User: This site on the bleomycin resistance protein from Mucilaginibacter mixes aromatic rings and aliphatic side chains with charged and polar groups. How can a 75-residue helical minibinder cover the greasy parts while satisfying the polar ones?

Target: MLTHINPKLPMRNKAATRDFYLKQLGFEQFGGDYEGYLMVQKDNIQIHFFEFAALDPKENYGQVYIRTDDIESWYNFVKDKNLNYNKLEHKPWMQTEFSILDPDNNLLTFGQDIA

Starting binder: QREEEREELLARLSSLYSLFLRERLRRNAESGDPDDISEASEAFQAAMARLMRRFDEDGDVGDDDFEELREMIFQ

Co-folded model of the target and the binder:
Amino acid sequence: MLTHINPKLPMRNKAATRDFYLKQLGFEQFGGDYEGYLMVQKDNIQIHFFEFAALDPKENYGQVYIRTDDIESWYNFVKDKNLNYNKLEHKPWMQTEFSILDPDNNLLTFGQDIA
Amino acid sequence: QREEEREELLARLSSLYSLFLRERLRRNAESGDPDDISEASEAFQAAMARLMRRFDEDGDVGDDDFEELREMIFQ
């Protein structure tokens, strides 16, 4: 039985990624503090980052889809941080969703089923 | 069969929309204004709505119909 999946995304600068996820998105650092690697956790999800200083961010198509049971509260929290995001809207594929980019242009989409 | 084809249409639209958003958020990083992102996306969403309406009315949407959307991603 498979139990978990944790995405591993590139980061050019660990301190910048740590500040973004911890200070702006309210994640916490998980596990030890390893060189060239960062693990962050919020609620029931983890995201890992590997250092790739030579990454061209224009060519990074890393993405995650993060499901939530209360997207309106999460959206309002993100709004208060003045991050670069699109408006929360219903989509034809029966999701309410919005998206942000992290410092390395990884796309984070947050979605909730339209009930 | 129509429902399976509609699900395929929606999956393709969702994929193109993710590429569109990624590109627009990347270009608009300095402004930080979500209204700018939403305004830029209105034409893209209108094009998606036109394709969905044609599918619902006629049941036939081909690869050429997606060309407008692909062009909008990189404009």

Advisor: The starting design, our first reference, relies mainly on helix 1, with some help from helix 2. Every structure and effect discussed here is a computed prediction without experimental confirmation.

User: Rate the binder mutations Leu13→Tyr, Leu19→Lys and Leu25→Val as positive, negative or null for affinity.

Advisor: Strongly negative, by prediction, and no reliable complex emerges. In the reference, these helix 1 leucines respectively graze target Trp93, meet target Tyr61 and nestle among target Asn84, Tyr85, Ser99, Ile100 and Leu101. Lost hydrophobic contact is plausible, though no single mutation can be blamed.

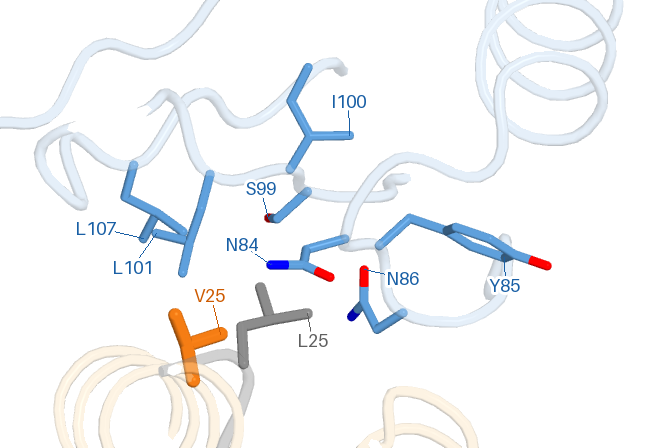
Leu25→Val, with the old side chain gray, the new one orange, and target residues including Tyr85 and Leu101 blue. Here and below, any dashes link polar atoms that lie close in one sampled model; a bond that most other predictions lack is treated as absent in the text.

User: Do Leu10→Tyr, Arg26→Tyr and Asn28→Leu confer improved recognition?

Advisor: No, predicted recognition is about the same, so the reference stays. On helix 1, both tyrosines keep their predecessors' partners and Leu28 settles against target Asn84. Binder Leu25 loses its contact and backbone hydrogen bond there, so gains and losses may cancel.

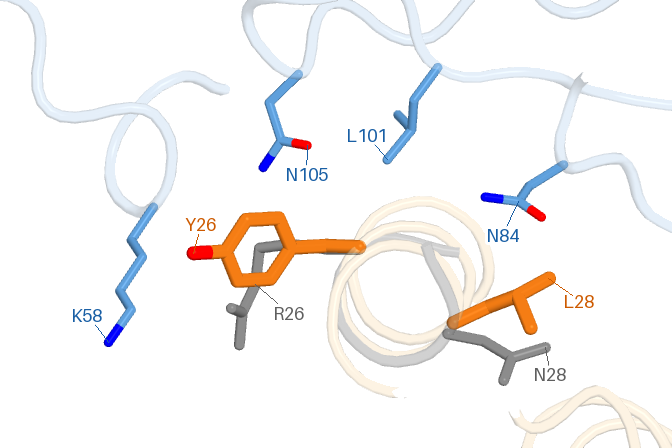
Arg26→Tyr and Asn28→Leu near target Lys58, Asn84 and Asn105.

User: Thinking about Ser18→Asp, Leu21→Phe and Ser38→Asn. Worth it?

Advisor: Probably not; binding is predicted to fall sharply, with no dependable placement. On helix 1, Ser18 skims target Gln63 and Leu107, and Leu21 meets target Asn86; Ser38 on helix 2 has no steady partner. Charge or bulk may fit poorly against this surface.

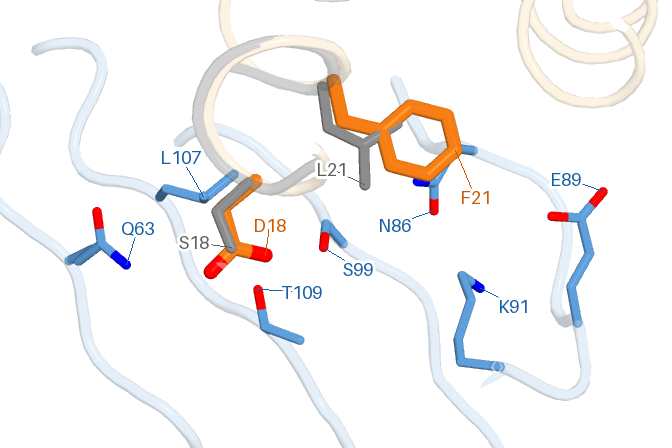
Ser18→Asp and Leu21→Phe near target Gln63, Asn86 and Leu107.

User: Predict the consequence of Ser18→Pro, Arg26→Lys and Gly32→Ala for engagement.

Advisor: Weaker engagement is expected. Lys26 trades target Lys58 for Leu101, while loop position 32 stays off the interface. Binder Arg22 shifts its hydrogen bonds from the backbone of target Pro57 and Lys58 to Gly62 and Asn105, and binder Tyr17 loses its bond to target Lys91. Proline may distort helix 1.

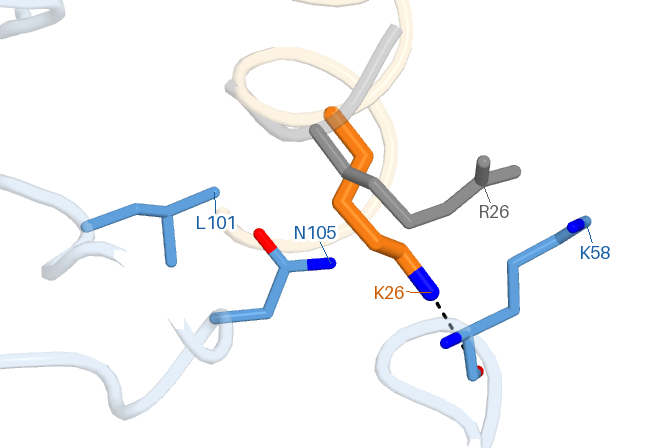
Arg26→Lys near target Lys58, Leu101 and Asn105.

User: In which direction do Arg22→Leu, Asp35→Leu and Ser38→Pro push binding?

Advisor: Far downward in the prediction, leaving the pose uncertain. Arg22 on helix 1 hydrogen-bonds to the backbone of target Pro57, Lys58 and Asn60, which leucine's side chain cannot do. The other positions lack steady target contacts, though proline could disturb their helix, helix 2.

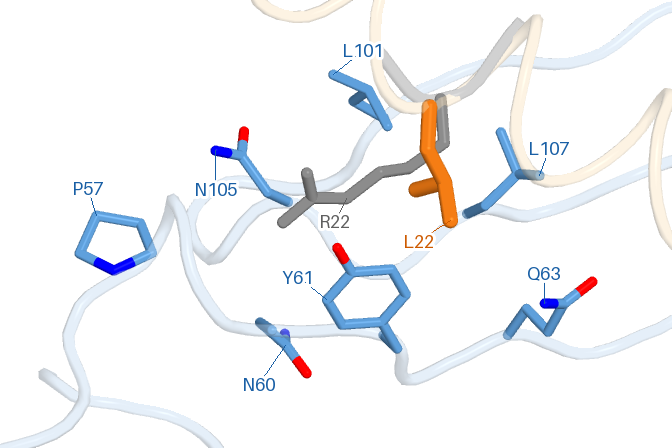
Arg22→Leu near target Pro57, Asn60 and Tyr61.

User: Your verdict on Tyr17→Trp, Leu21→Ile and Leu69→Tyr: help, hindrance or neither?

Advisor: A predicted help, and this mutant becomes the reference. On helix 1, Trp17 lies against target Lys91 and Trp93 without tyrosine's hydrogen bond, and Ile21 reaches target Leu107 as well as Asn86. Tyr69 on helix 3 makes no steady contact. Better nonpolar coverage may explain the gain, but no mutation is isolated.

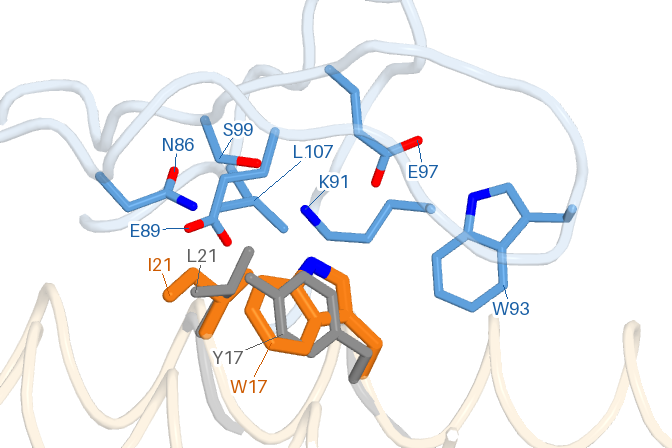
Tyr17→Trp and Leu21→Ile near target Asn86, Lys91, Trp93 and Leu107.

User: Rate Arg22→Phe, Arg26→Phe and Asn28→Trp for affinity.

Advisor: Strongly negative, as modelled, with no credible docking. Phenylalanine cannot reproduce binder Arg22's hydrogen bonds. Also at stake are Arg26's contact with target Lys58 and the hydrogen bond Asn28 now makes to target Asn84, so this stretch may need some polar groups.

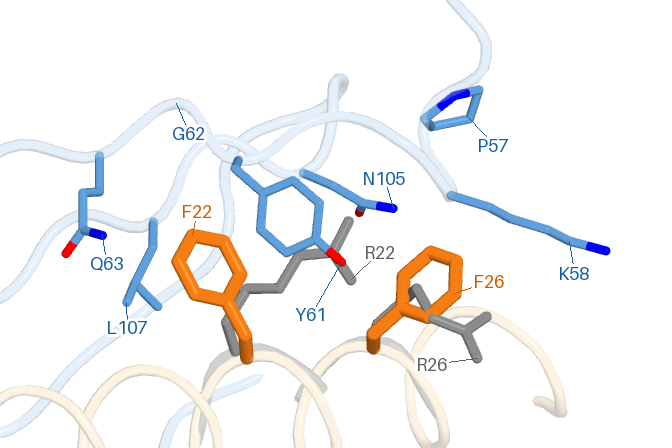
Arg22→Phe and Arg26→Phe near target Pro57, Lys58 and Tyr61.

User: Do Ser14→Asn, Leu19→Tyr and Arg26→Phe improve recognition?

Advisor: No, predicted recognition worsens. Along helix 1, Asn14 still meets target Trp93 and Tyr19 still meets target Tyr61, while Phe26 moves from target Lys58 to Asn105. These small changes do not clearly explain the loss.

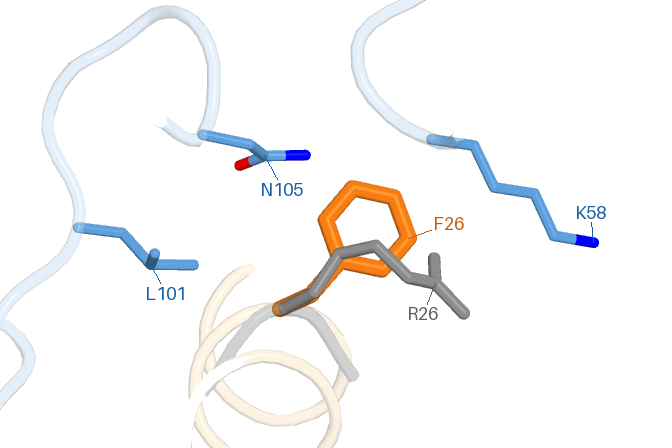
Arg26→Phe near target Lys58, Leu101 and Asn105.

User: Thinking about Leu10→Phe, Arg26→Glu and Met48→Lys. Worth it?

Advisor: Probably not; a large drop is predicted, and the binder finds no settled position. Leu10 on helix 1 touches target Pro92, and Met48 on helix 2 covers target Pro92 and Trp93. Lysine may suit that nonpolar patch poorly, and the charge reversal beside target Lys58 could also contribute.

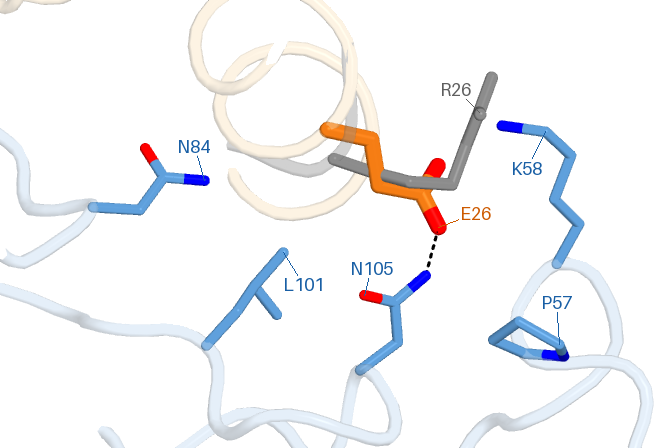
Arg26→Glu near target Pro57, Lys58 and Asn105.

User: Predict the consequence of Ser14→Asp, Leu25→Val and Glu30→Met.

Advisor: Much weaker engagement is expected, without a trustworthy complex. Aspartate would put charge beside target Trp93, and valine may underfill the pocket around target Tyr85 and Leu101. Glu30, further along helix 1, only brushes target Lys58.

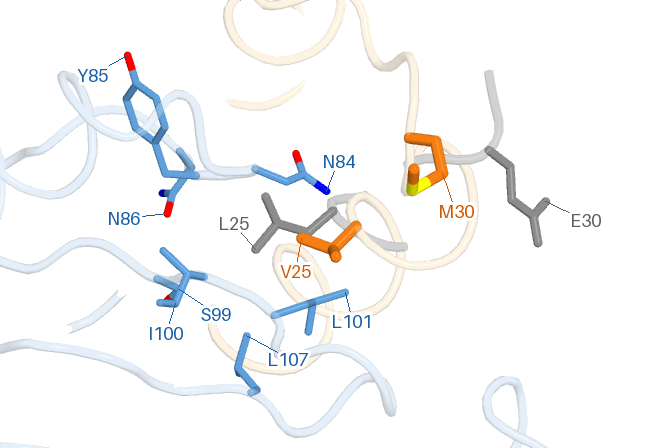
Leu25→Val and Glu30→Met laid onto the earlier design's pose, with target Tyr85, Ile100 and Leu101.

User: Which way do Trp17→Asn, Leu25→Phe and Met48→Tyr push binding?

Advisor: Steeply downward, by prediction, with the arrangement unresolved. Asparagine would give up the broad ring against target Lys91 and Trp93, phenylalanine may crowd Leu25's pocket, and tyrosine adds bulk near target Pro92. Any could be responsible.

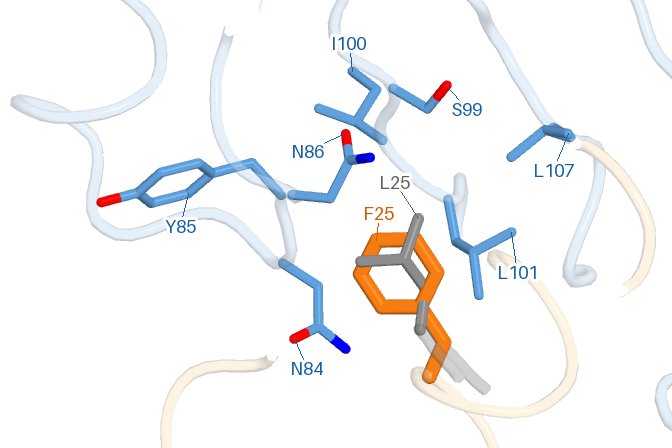
Leu25→Phe near target Tyr85, Ser99 and Leu101.

User: Your verdict on Ser14→Arg, Ser18→Asn and Ile37→Val?

Advisor: Neither help nor hindrance is predicted, so the reference stays. Arg14 keeps contact with target Trp93, as Val37 on helix 2 does with target Asn86. Asn18 gains a hydrogen bond to target Gln63, perhaps offset by binder Ile21 leaving target Leu107.

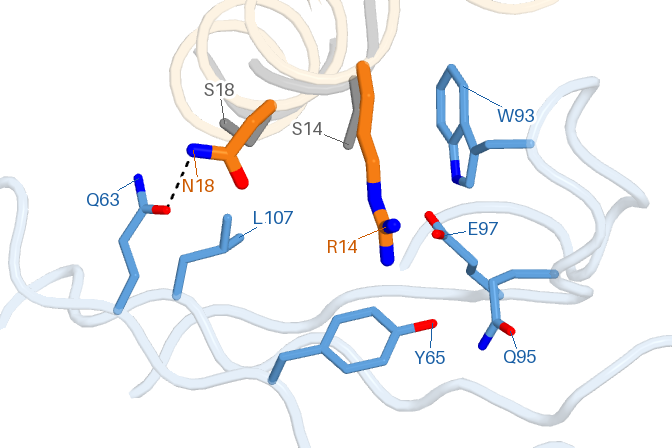
Ser14→Arg and Ser18→Asn near target Gln63, Trp93 and Leu107.

User: Rate Gln1→Ser, Leu13→Tyr and Ser14→Arg for affinity.

Advisor: Positive, by prediction, and this mutant is the new reference. Tyr13 rests against target Pro92 and Trp93, where leucine only grazed the latter. Arg14 also meets that tryptophan, while terminal Ser1 has no steady partner. Binder Ser18 and Gln45 gain hydrogen bonds to target Gln63 and Lys91, although binder Met48 loses its contacts. Since Arg14 also appeared in a neutral mutant, Tyr13's ring is a plausible contributor, but it is not isolated.

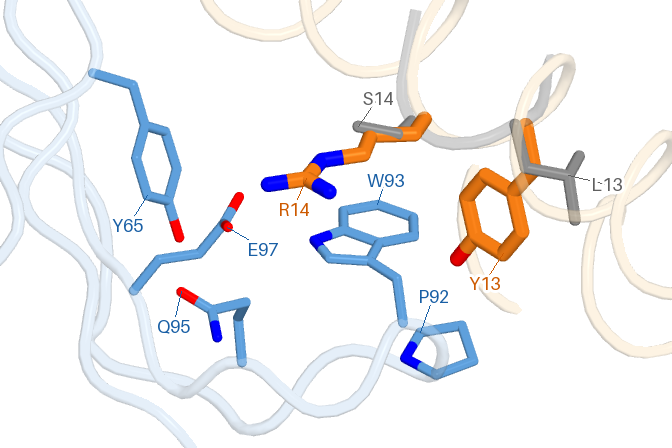
Ser14→Arg and Leu13→Tyr near target Pro92 and Trp93.

User: Do Leu19→Ser, Ile21→Tyr and Arg26→Glu improve recognition?

Advisor: No, predicted recognition worsens greatly, and no convincing pose remains. Serine would offer target Tyr61 less surface, tyrosine may crowd target Asn86, and glutamate reverses the charge beside target Lys58.

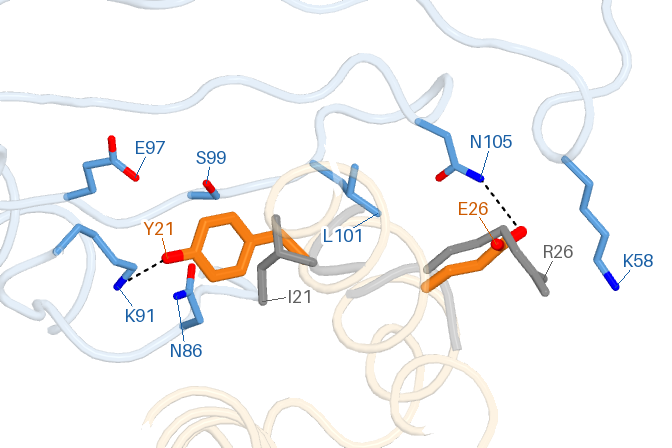
Ile21→Tyr and Arg26→Glu near target Lys58, Asn86 and Asn105.

User: Thinking about Ser18→Leu, Arg22→Phe and Glu30→Asp. Worth it?

Advisor: Probably not; predicted binding falls a long way. Phe22 still touches target Tyr61 and Leu107 but lacks arginine's bonds to the target backbone. Leu18 meets target Gln63 without the earlier hydrogen bond, and Asp30 has no steady contact. Nonpolar contact seems a poor substitute for those bonds.

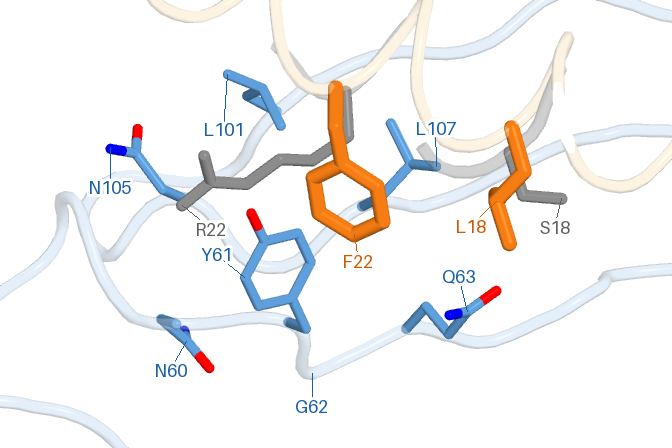
Arg22→Phe and Ser18→Leu near target Tyr61, Gln63 and Leu107.

User: Predict the consequence of Tyr13→Ile, Ser18→Pro and Leu25→Ala.

Advisor: Far weaker engagement is expected, with no reliable placement. Isoleucine removes the ring beside target Pro92 and Trp93, proline may bend helix 1 near target Gln63, and alanine probably leaves Leu25's pocket largely empty.

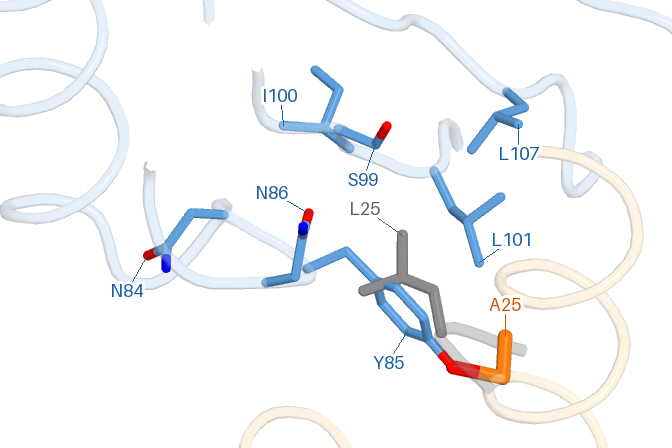
Leu25→Ala near target Tyr85, Ile100 and Leu101.

User: In which direction do Leu10→Ser, Arg22→His and Glu30→Arg push binding?

Advisor: Downward, as modelled. His22 hydrogen-bonds to target Gln63 and the backbone of Asn60 and Asn105, but misses Pro57 and Lys58, perhaps for lack of reach. Ser10 loosens contact with target Pro92, and position 30 remains marginal.

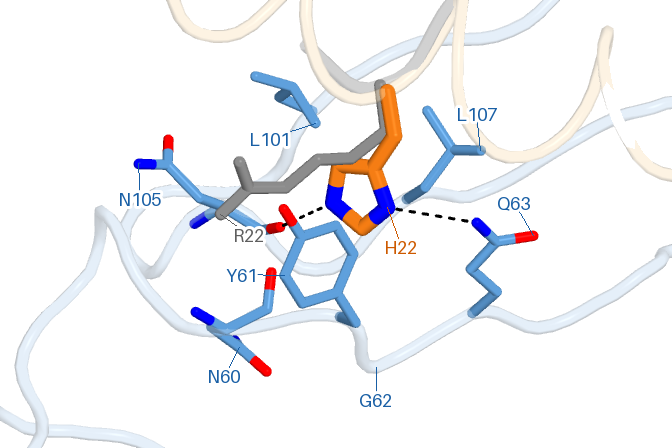
Arg22→His near target Asn60, Gln63 and Asn105.

User: Your verdict on Arg14→Gln, Glu23→Asp and Ile37→Leu?

Advisor: A predicted hindrance. Gln14 retains target Trp93, Asp23 on helix 1 loses a faint touch with target Tyr61, and Leu37 meets target Asn86 more firmly. Binder Ser18's backbone bond to target Gln63 disappears, which may matter, but the cause is unclear.

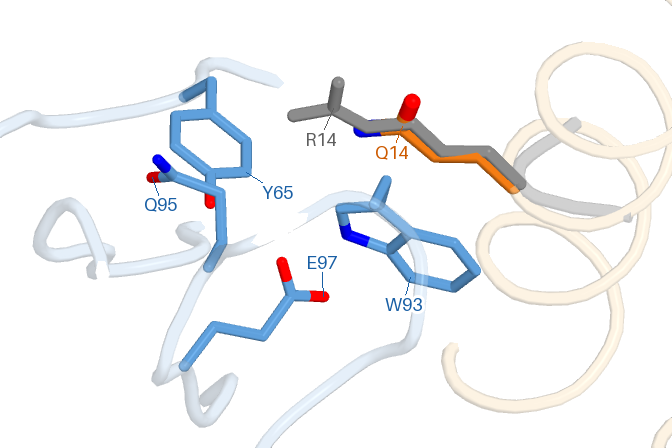
Arg14→Gln near target Tyr65, Trp93 and Glu97.

User: Rate Leu19→Tyr, Glu30→Pro and Phe74→Tyr for affinity.

Advisor: Negative, by prediction. Tyr19 stays against target Tyr61, which Tyr74 on helix 3 only skims, and Pro30 has no steady partner. Binder Arg22 exchanges its bonds to target Pro57 and Lys58 for one to Tyr61, and binder Ser18 loses its bond to target Gln63. The larger ring or the proline may shift helix 1.

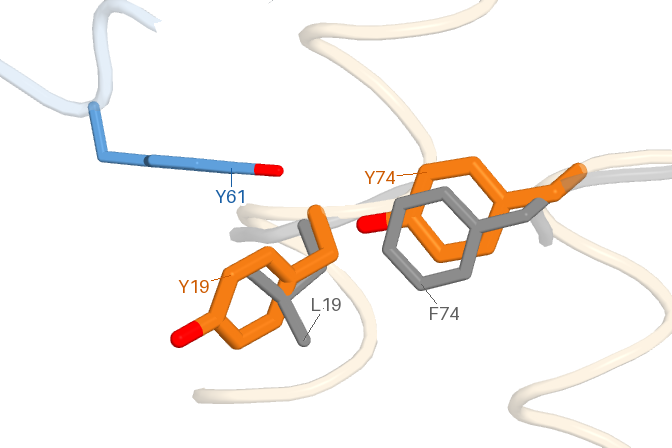
Leu19→Tyr and Phe74→Tyr near target Tyr61.

User: Which design is best overall?

Advisor: The current reference, carrying Gln1→Ser, Leu13→Tyr, Ser14→Arg, Tyr17→Trp, Leu21→Ile and Leu69→Tyr. It is predicted to bind far better than the start, with a confidently modelled interface.

Final binder: SREEEREELLARYRSLWSLFIRERLRRNAESGDPDDISEASEAFQAAMARLMRRFDEDGDVGDDDFEEYREMIFQ

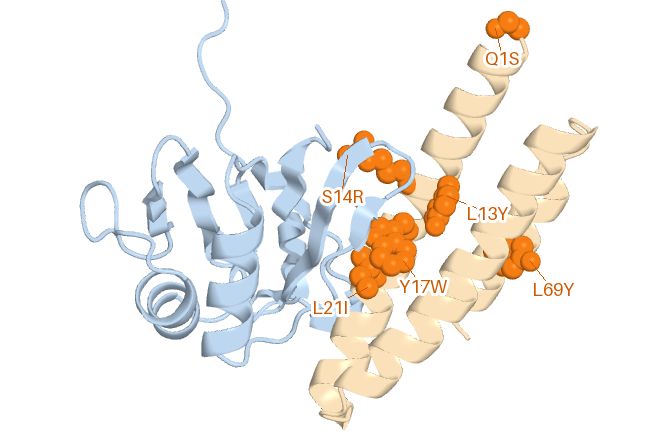
The final complex, with the target pale blue, the binder pale orange and side chains that differ from the start as orange spheres.

User: What does this target want from a binder?

Advisor: The predictions favor two apparent anchors on helix 1: arginine at 22, donating hydrogen bonds to the backbone of target Pro57, Lys58 and Asn60, and leucine at 25, fitting beside target Tyr85 and Leu101. Every mutant replacing either fares worse.

They also favor aromatic Tyr13 and Trp17 around target Trp93, flanked by binder Leu10 and Arg14. Aliphatic side chains suit binder position 19 against target Tyr61 and position 21 against target Asn86. Polar support comes from binder Ser18, Asn28 and Gln45, which bond respectively to target Gln63, Asn84, and the Glu89 and Lys91 pair.

The predictions disfavor proline within the helices, aromatic rings at binder positions 19 and 21, and acidic residues at 14, 18 and 26. Because the mutations come in groups, each preference remains an inference.